Interviewer: The target is the transcriptional antiterminator Rof from Pleurocapsales.

Target sequence: MSNYTPVSCELYDHLEAIATLKQECSLTYKQENGQWAKARGKIVDVYAADGADWCKLSDDTVIRLDQIEDFESN

Starting minibinder: SEEFRRELREKLGLSEEFIELSIKVAEGEISYEEFRDEVLKLFKKIRKEYGDEEKRREFYKFIREKYSELIDRGLISQ

Here is the predicted structure of the unmutated complex.
């Protein structure tokens, strides 16, 4: 994960809304080894660091936003 | 100072809109899908009002704190 490409405003605002509303969500994301994985939980923070945007889940999983392939909230 | 007063009025107005939506979903007036859609519209207003990315992030955190407060006070439920 070298270069970060900012995600769309629509995606960013959607993730912020999920975080705000404390919705349980499932995220499908691409790992550093090139294989995608799934994480489930609440998004507890969305923040900027190292020139990128990140989300942190309730189980302390941290995902760079451009790694996210898909998400679904209840 | 005039800039500060304008920002404060807008932040309070948007906060009141969020609280009203939260009450509506808690009372069953709107569905969770409708609530989420309305919150997304609110965030688009924030993006239009706060061109500064840092100010937008501060406002998002503020709104998250307000929602937690409503839950803690028993005004809405998860």
């Amino acid at each position: 994960m070298s270069n970060y490409t900012p995600v769309s405003c629509e995606l960013y605002d959607h993730l912020e809304a999920i975080a705000t509303l404390k919705q349980e969500c499932s995220l499908t994301y691409k790992q550093e080894n090139g294989q995608w994985a799934k994480a489930r939980g609440k998004i507890v923070d969305v923040y900027a660091a190292d020139g990128a945007d990140w989300c942190k889940l309730s189980d302390d999983t941290v995902i760079r936003l451009d790694q996210i392939e898909d998400f679904e909230s209840n | 100072s005039e800039e500060f007063r304008r920002e404060l009025r807008e932040k309070l107005g948007l906060s009141e809109e969020f609280i009203e939506l939260s009450i509506k979903v808690a009372e069953g007036e709107i569905s969770y899908e409708e609530f989420r859609d309305e919150v997304l519209k609110l965030f688009k207003k924030i993006r239009k009002e706060y061109g500064d990315e840092e100010k937008r992030r501060e406002f998002y955190k503020f709104i998250r704190e307000k929602y937690s407060e409503l839950i803690d006070r028993g005004l809405i439920s998860q």

Designer: Every structure here is computed rather than measured, as is every gain, loss or neutral result.

Interviewer: The first trial is R64L, in the binder's third helix. What happens?

Designer: Predicted affinity is far lower. Binder Arg64 forms salt bridges with the target's Glu16 and Asp45 and rests against Ala19 and Thr20. Leucine cannot pair with those acids, which may be why no reliable complex emerges. The starting design remains the incumbent, our best so far.

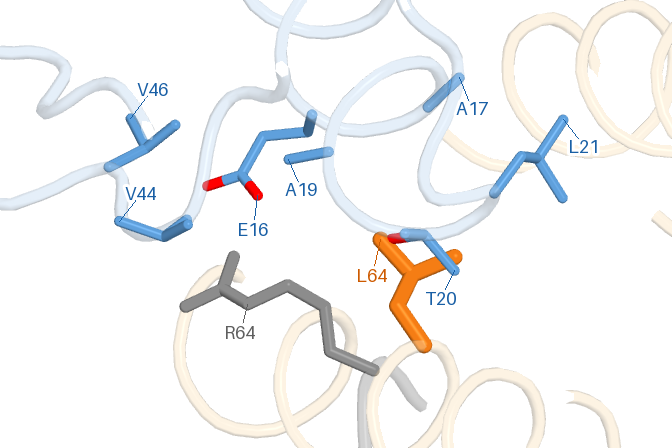
R64L overlaid on the earlier pose near target Glu16, Ala19 and Thr20, with the old side chain gray, the new one orange and target residues blue. These views use one predicted model apiece and draw its polar contacts as dashes; the description keeps to bonds found in a majority of the models.

Interviewer: And R64V?

Designer: Another large predicted loss, so it is dropped. Valine is uncharged and shorter still, and again the binder has no convincing placement. Hydrophobic bulk alone seems insufficient beside this acidic patch.

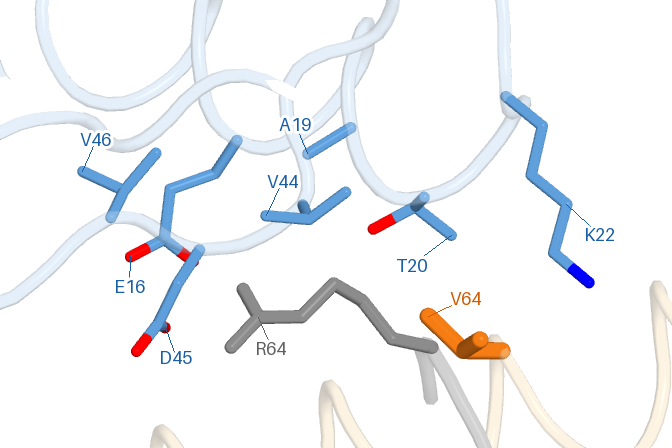
R64V beside target Glu16, Ala19, Thr20 and Asp45.

Interviewer: What does K44H do in the second helix?

Designer: Computed binding is about unchanged. Binder Lys44 only grazes the target's Asp13, whereas histidine lies against it and forms a hydrogen bond. The closer contact brings no clear benefit, and the incumbent stands.

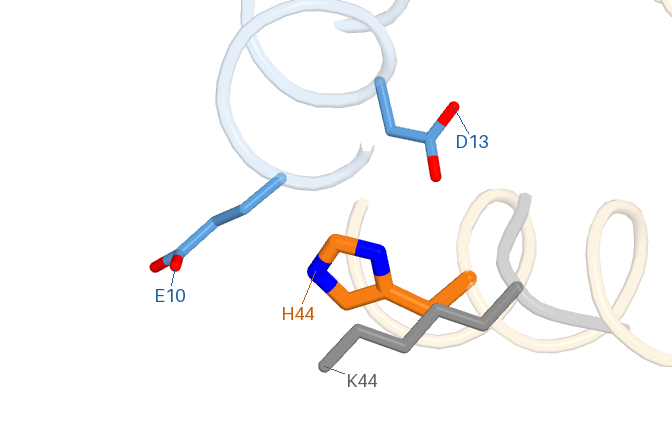
K44H with target Glu10 and Asp13.

Interviewer: How does Y60R fare in the third helix?

Designer: Computed binding goes down sharply, and the mutation is discarded. Binder Tyr60 lies against the target's Tyr12 and Glu16 and hydrogen-bonds to Asp13. Arginine might seem suited to those acids, but its binding mode is uncertain. The site may need a ring more than a charge.

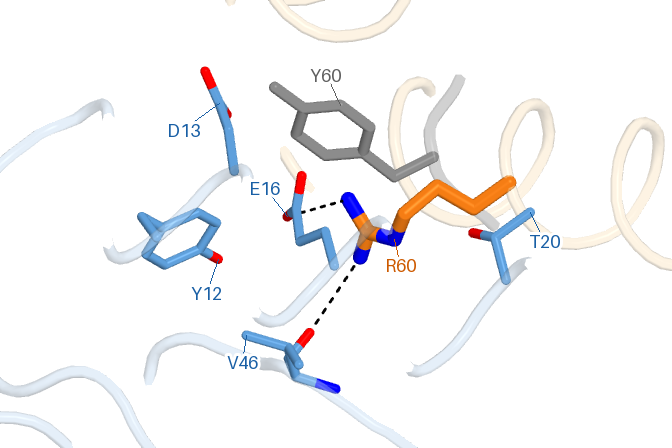
Y60R near target Tyr12, Asp13 and Glu16.

Interviewer: What about R36S, in the second helix?

Designer: Predicted affinity holds roughly level, so the incumbent stays. Binder Arg36 contacts the target's Leu21 and hydrogen-bonds to Ser73, while the small serine merely brushes Leu21 and Gln23. Arginine apparently contributes little here.

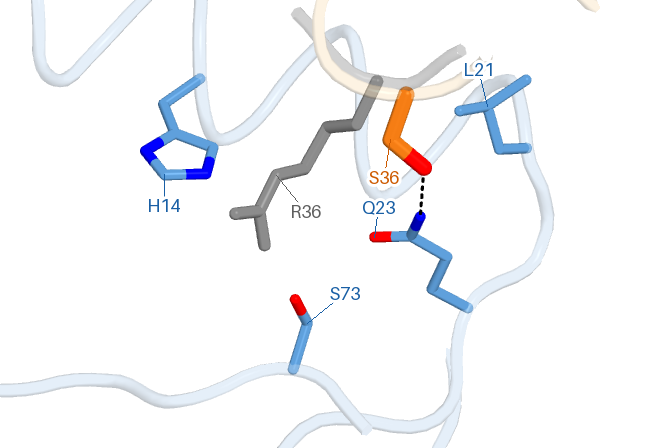
R36S with target Leu21, Gln23 and Ser73.

Interviewer: And I46V, in the same helix?

Designer: That is a predicted gain, making it the new incumbent. Neither side chain keeps steady contact with the target. Elsewhere, binder Ile63 meets target Thr20, while binder Arg36 and Val39 lose target Leu21 and binder Tyr60 loses target Tyr12. The smaller residue may let the helices settle differently, but the contacts do not explain the gain.

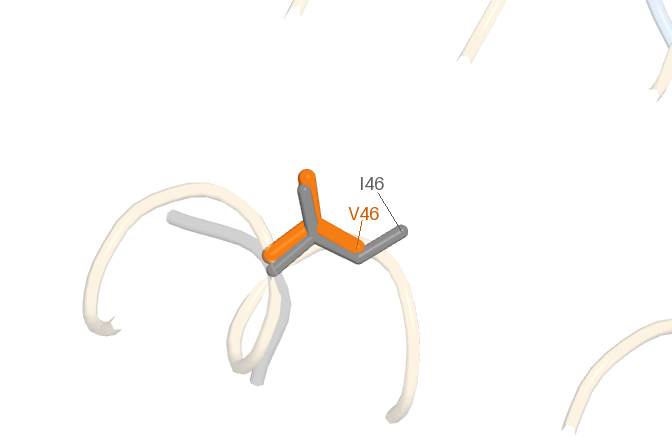
I46V, with no target residue close enough to draw.

Interviewer: Staying in that helix, what comes of L42M?

Designer: Predicted affinity is lower, so leucine stays. Neither residue engages the target consistently. Binder Arg36 and Tyr60 recover contacts, but binder Phe43 and Ile63 both leave the target's Thr20. The effect is presumably indirect, perhaps through altered packing within the binder.

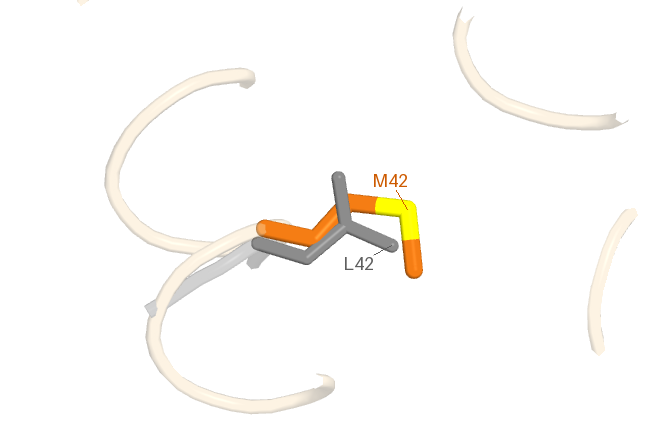
L42M, with no target residue in drawing range.

Interviewer: How do R36Y and S68A do together?

Designer: Computed binding goes up, and both enter the incumbent. Binder Arg36 had been only skimming the target. Tyr36 hydrogen-bonds to the target's His14 and lies against His14, Ala17 and Gln23, offering both a broad ring and a polar tip. In the third helix, Ala68 gives up serine's hydrogen bond to target Lys22. This trial alone cannot divide the credit.

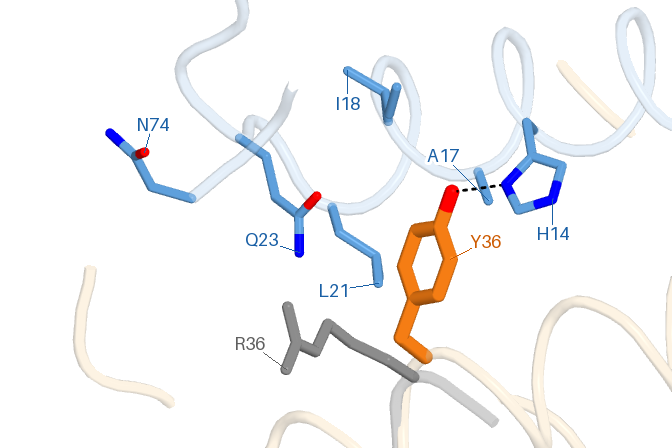
R36Y among target His14, Ala17, Leu21 and Gln23.

Interviewer: What happens with Y60H?

Designer: There is little predicted change, and tyrosine is retained. Binder His60 keeps the contact with the target's Glu16 but loses Tyr12, while binder Tyr67 picks up target Thr20. Histidine being tolerated where arginine was not fits a preference for a flat ring.

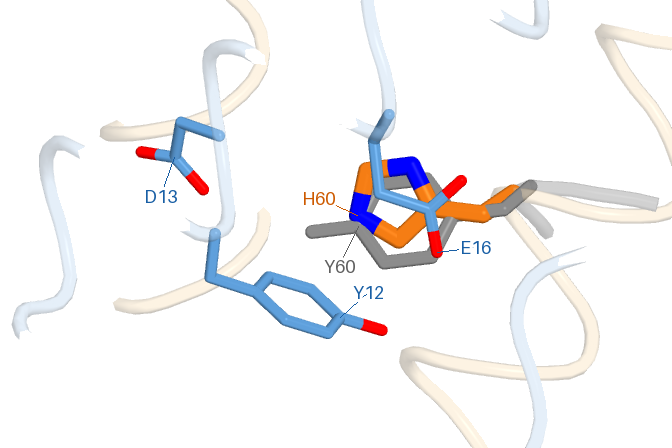
Y60H beside target Tyr12, Asp13 and Glu16.

Interviewer: And Y36R, restoring the original residue?

Designer: Predicted affinity is much lower, so Tyr36 stays. Arginine rests on the target's Leu21 but loses the hydrogen bond to His14 and the packing against His14, Ala17 and Gln23. Because binder Ala68 is still present, this points to tyrosine as the source of the pair's gain.

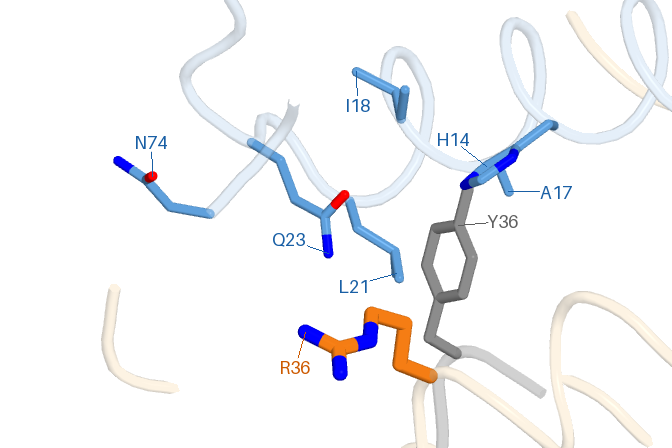
Y36R with target His14, Ala17, Leu21 and Gln23.

Interviewer: What about combining R47K and E53W?

Designer: The result is a large predicted loss, and neither is kept. In the second helix, Lys47 still touches the target's Cys9 but lacks arginine's salt bridge to Asp13. In the third, Trp53 removes a negative charge near the target's Asp53 and packs against its Tyr12. That looks helpful, so the missing bridge is a plausible cause, though the two effects cannot be separated.

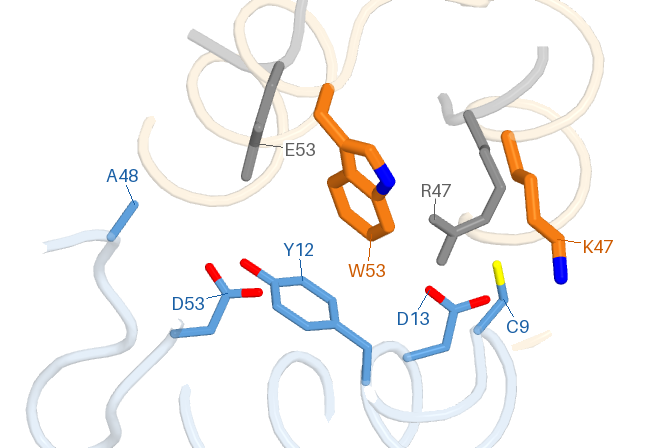
R47K and E53W near target Cys9, Tyr12, Asp13 and Asp53.

Interviewer: How does R64K turn out?

Designer: Predicted affinity is higher, and this becomes the incumbent. Binder Lys64 keeps the salt bridge to the target's Glu16 and the packing on Ala19 and Thr20, losing the bridge to Asp45. Meanwhile, binder Tyr36 extends its contacts to target Ile18 and Leu21. Unlike leucine and valine, lysine preserves the positive charge, and its slimmer tip may allow a better overall fit.

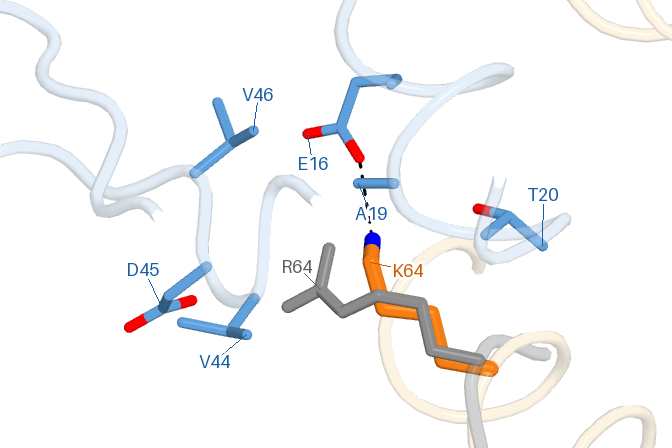
R64K with target Glu16, Ala19, Thr20 and Asp45.

Interviewer: And E33K, in the second helix?

Designer: Computed binding hardly moves, leaving the incumbent in place. Neither residue has a lasting contact with the target, which probably explains why even a charge reversal is tolerated.

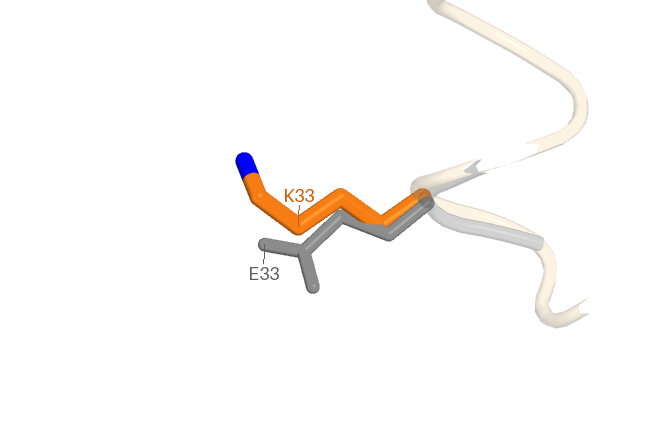
E33K, with no target residue near enough to show.

Interviewer: What do F43H and I71Y do as a pair?

Designer: Computed binding goes down steeply, and both are dropped. Binder Phe43, in the second helix, covers the target's Asp13, Glu16 and Ala17, while Ile71, in the third, leans on target Lys22. The variant has no dependable pose. Histidine may be too small and polar, or tyrosine too bulky, but neither is tested alone.

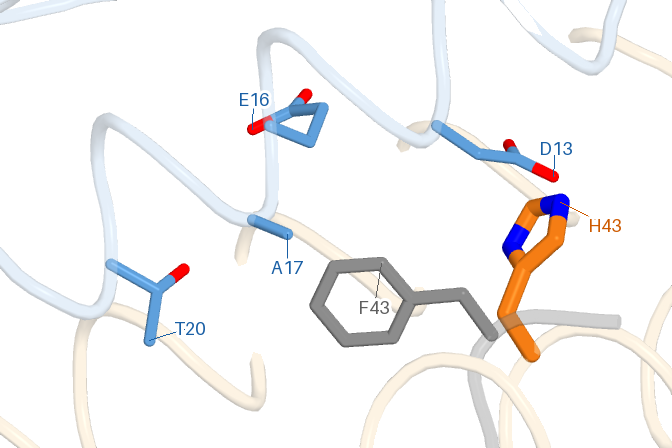
F43H near target Asp13, Glu16, Ala17 and Thr20.

Interviewer: And Y36V with R47I?

Designer: Predicted affinity is far lower, so the incumbent holds. Valine removes the ring spanning the target's His14, Ala17, Ile18, Leu21 and Gln23, and isoleucine cannot form a salt bridge with target Asp13. Either change could account for the lack of a credible complex.

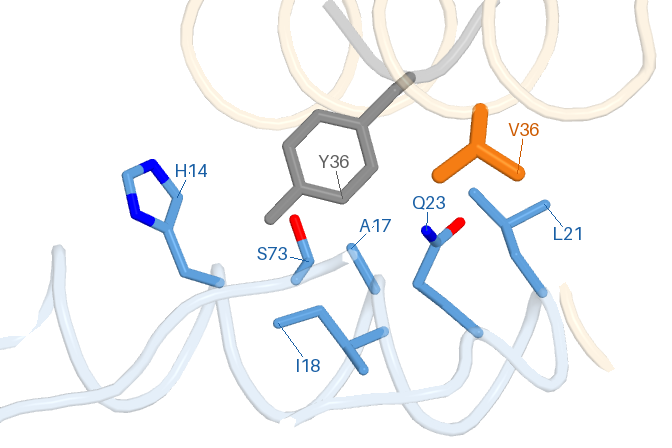
Y36V beside target His14, Ala17, Ile18, Leu21 and Gln23.

Interviewer: What does Y60H do now that the binder has Lys64?

Designer: The prediction is again neutral, and Tyr60 remains. Histidine keeps the target's Glu16 and loses Tyr12, as before. Binder Tyr67 gains target Thr20, while binder Tyr36 loses target Ile18 and Leu21. The smaller ring seems adequate in both backgrounds.

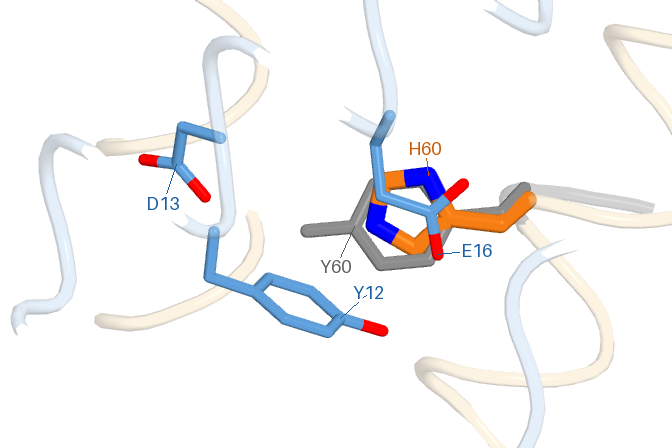
Y60H with target Tyr12, Asp13 and Glu16.

Interviewer: How about F18M, in the first helix?

Designer: It brings a large predicted loss and is set aside. Binder Phe18 sits against the target's Thr20 and Leu21, and with methionine the docking becomes uncertain. Both are hydrophobic, so the ring's rigid shape may matter, either for this contact or for supporting the binder's fold.

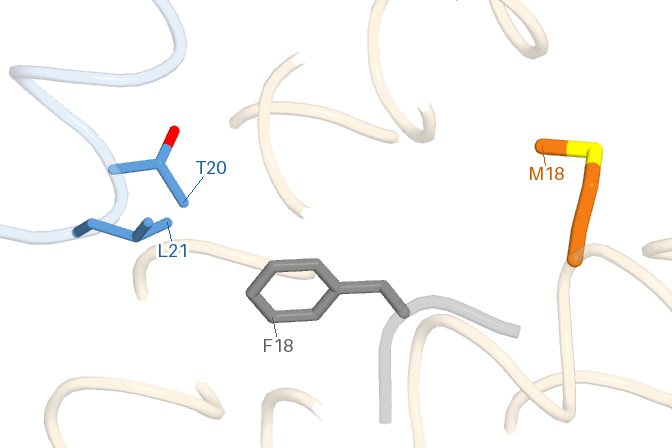
F18M overlaid on the earlier pose beside target Thr20 and Leu21.

Interviewer: And K41N, in the second helix?

Designer: Predicted affinity is about the same, so lysine stays. Neither side chain reliably reaches the target, and the charge appears dispensable.

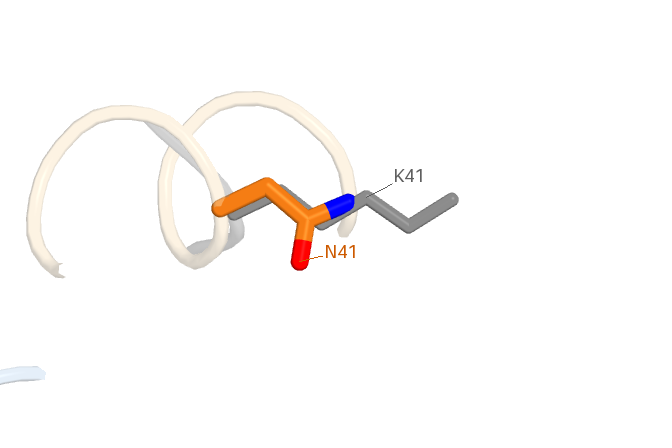
K41N, with no target residue close enough to appear.

Interviewer: What happens with Y36D?

Designer: Computed binding goes down heavily, and the mutation is not kept. Tyrosine's packing and its hydrogen bond to the target's His14 give way to no trustworthy pose. Serine matched arginine earlier without disrupting the complex, so small size may not be the whole problem. A negative charge probably sits poorly beside target Ala17, Ile18 and Leu21.

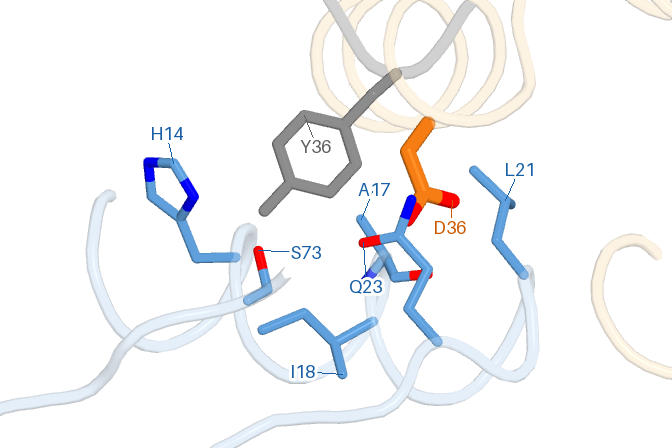
Y36D overlaid on the earlier pose near target His14, Ala17, Ile18 and Leu21.

Interviewer: Which design comes out best overall?

Designer: The one carrying R36Y, I46V, R64K and S68A, whose predicted affinity is far higher than the starting design's and whose modelled interface is confident.

Final sequence: SEEFRRELREKLGLSEEFIELSIKVAEGEISYEEFYDEVLKLFKKVRKEYGDEEKRREFYKFIKEKYAELIDRGLISQ

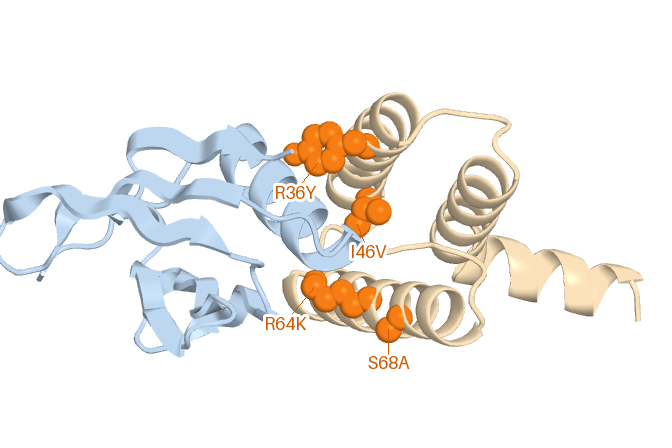
The whole final complex, with the target pale blue, the binder pale orange and side chains that differ from the start as orange spheres.

Interviewer: What does this target want from a binder?

Designer: The predictions favor aromatic and hydrophobic cover along the target helix running from Cys9 to Leu21. Binder position 36 does best with tyrosine, which spreads across that surface and hydrogen-bonds to target His14. Position 18 prefers phenylalanine to methionine against target Thr20 and Leu21, and position 60 accepts tyrosine or histidine against target Glu16. Binder Phe35, Val39, Leu40, Phe43, Ile63 and Tyr67 complete the cover, though their individual importance is untested.

They also favor long, positive side chains facing the target's acids, especially lysine at binder position 64, opposite Glu16. Binder Arg47 pairs with target Asp13 and looks worth keeping, although it is only changed alongside other mutations. Binder Arg57, never varied, pairs with target Asp53.

Away from the target, the predictions prefer valine at binder position 46 and leucine at 42, and tolerate the changes at 33 and 41. They disfavor aliphatic residues at 64, arginine at 60, and aspartate or arginine in place of Tyr36.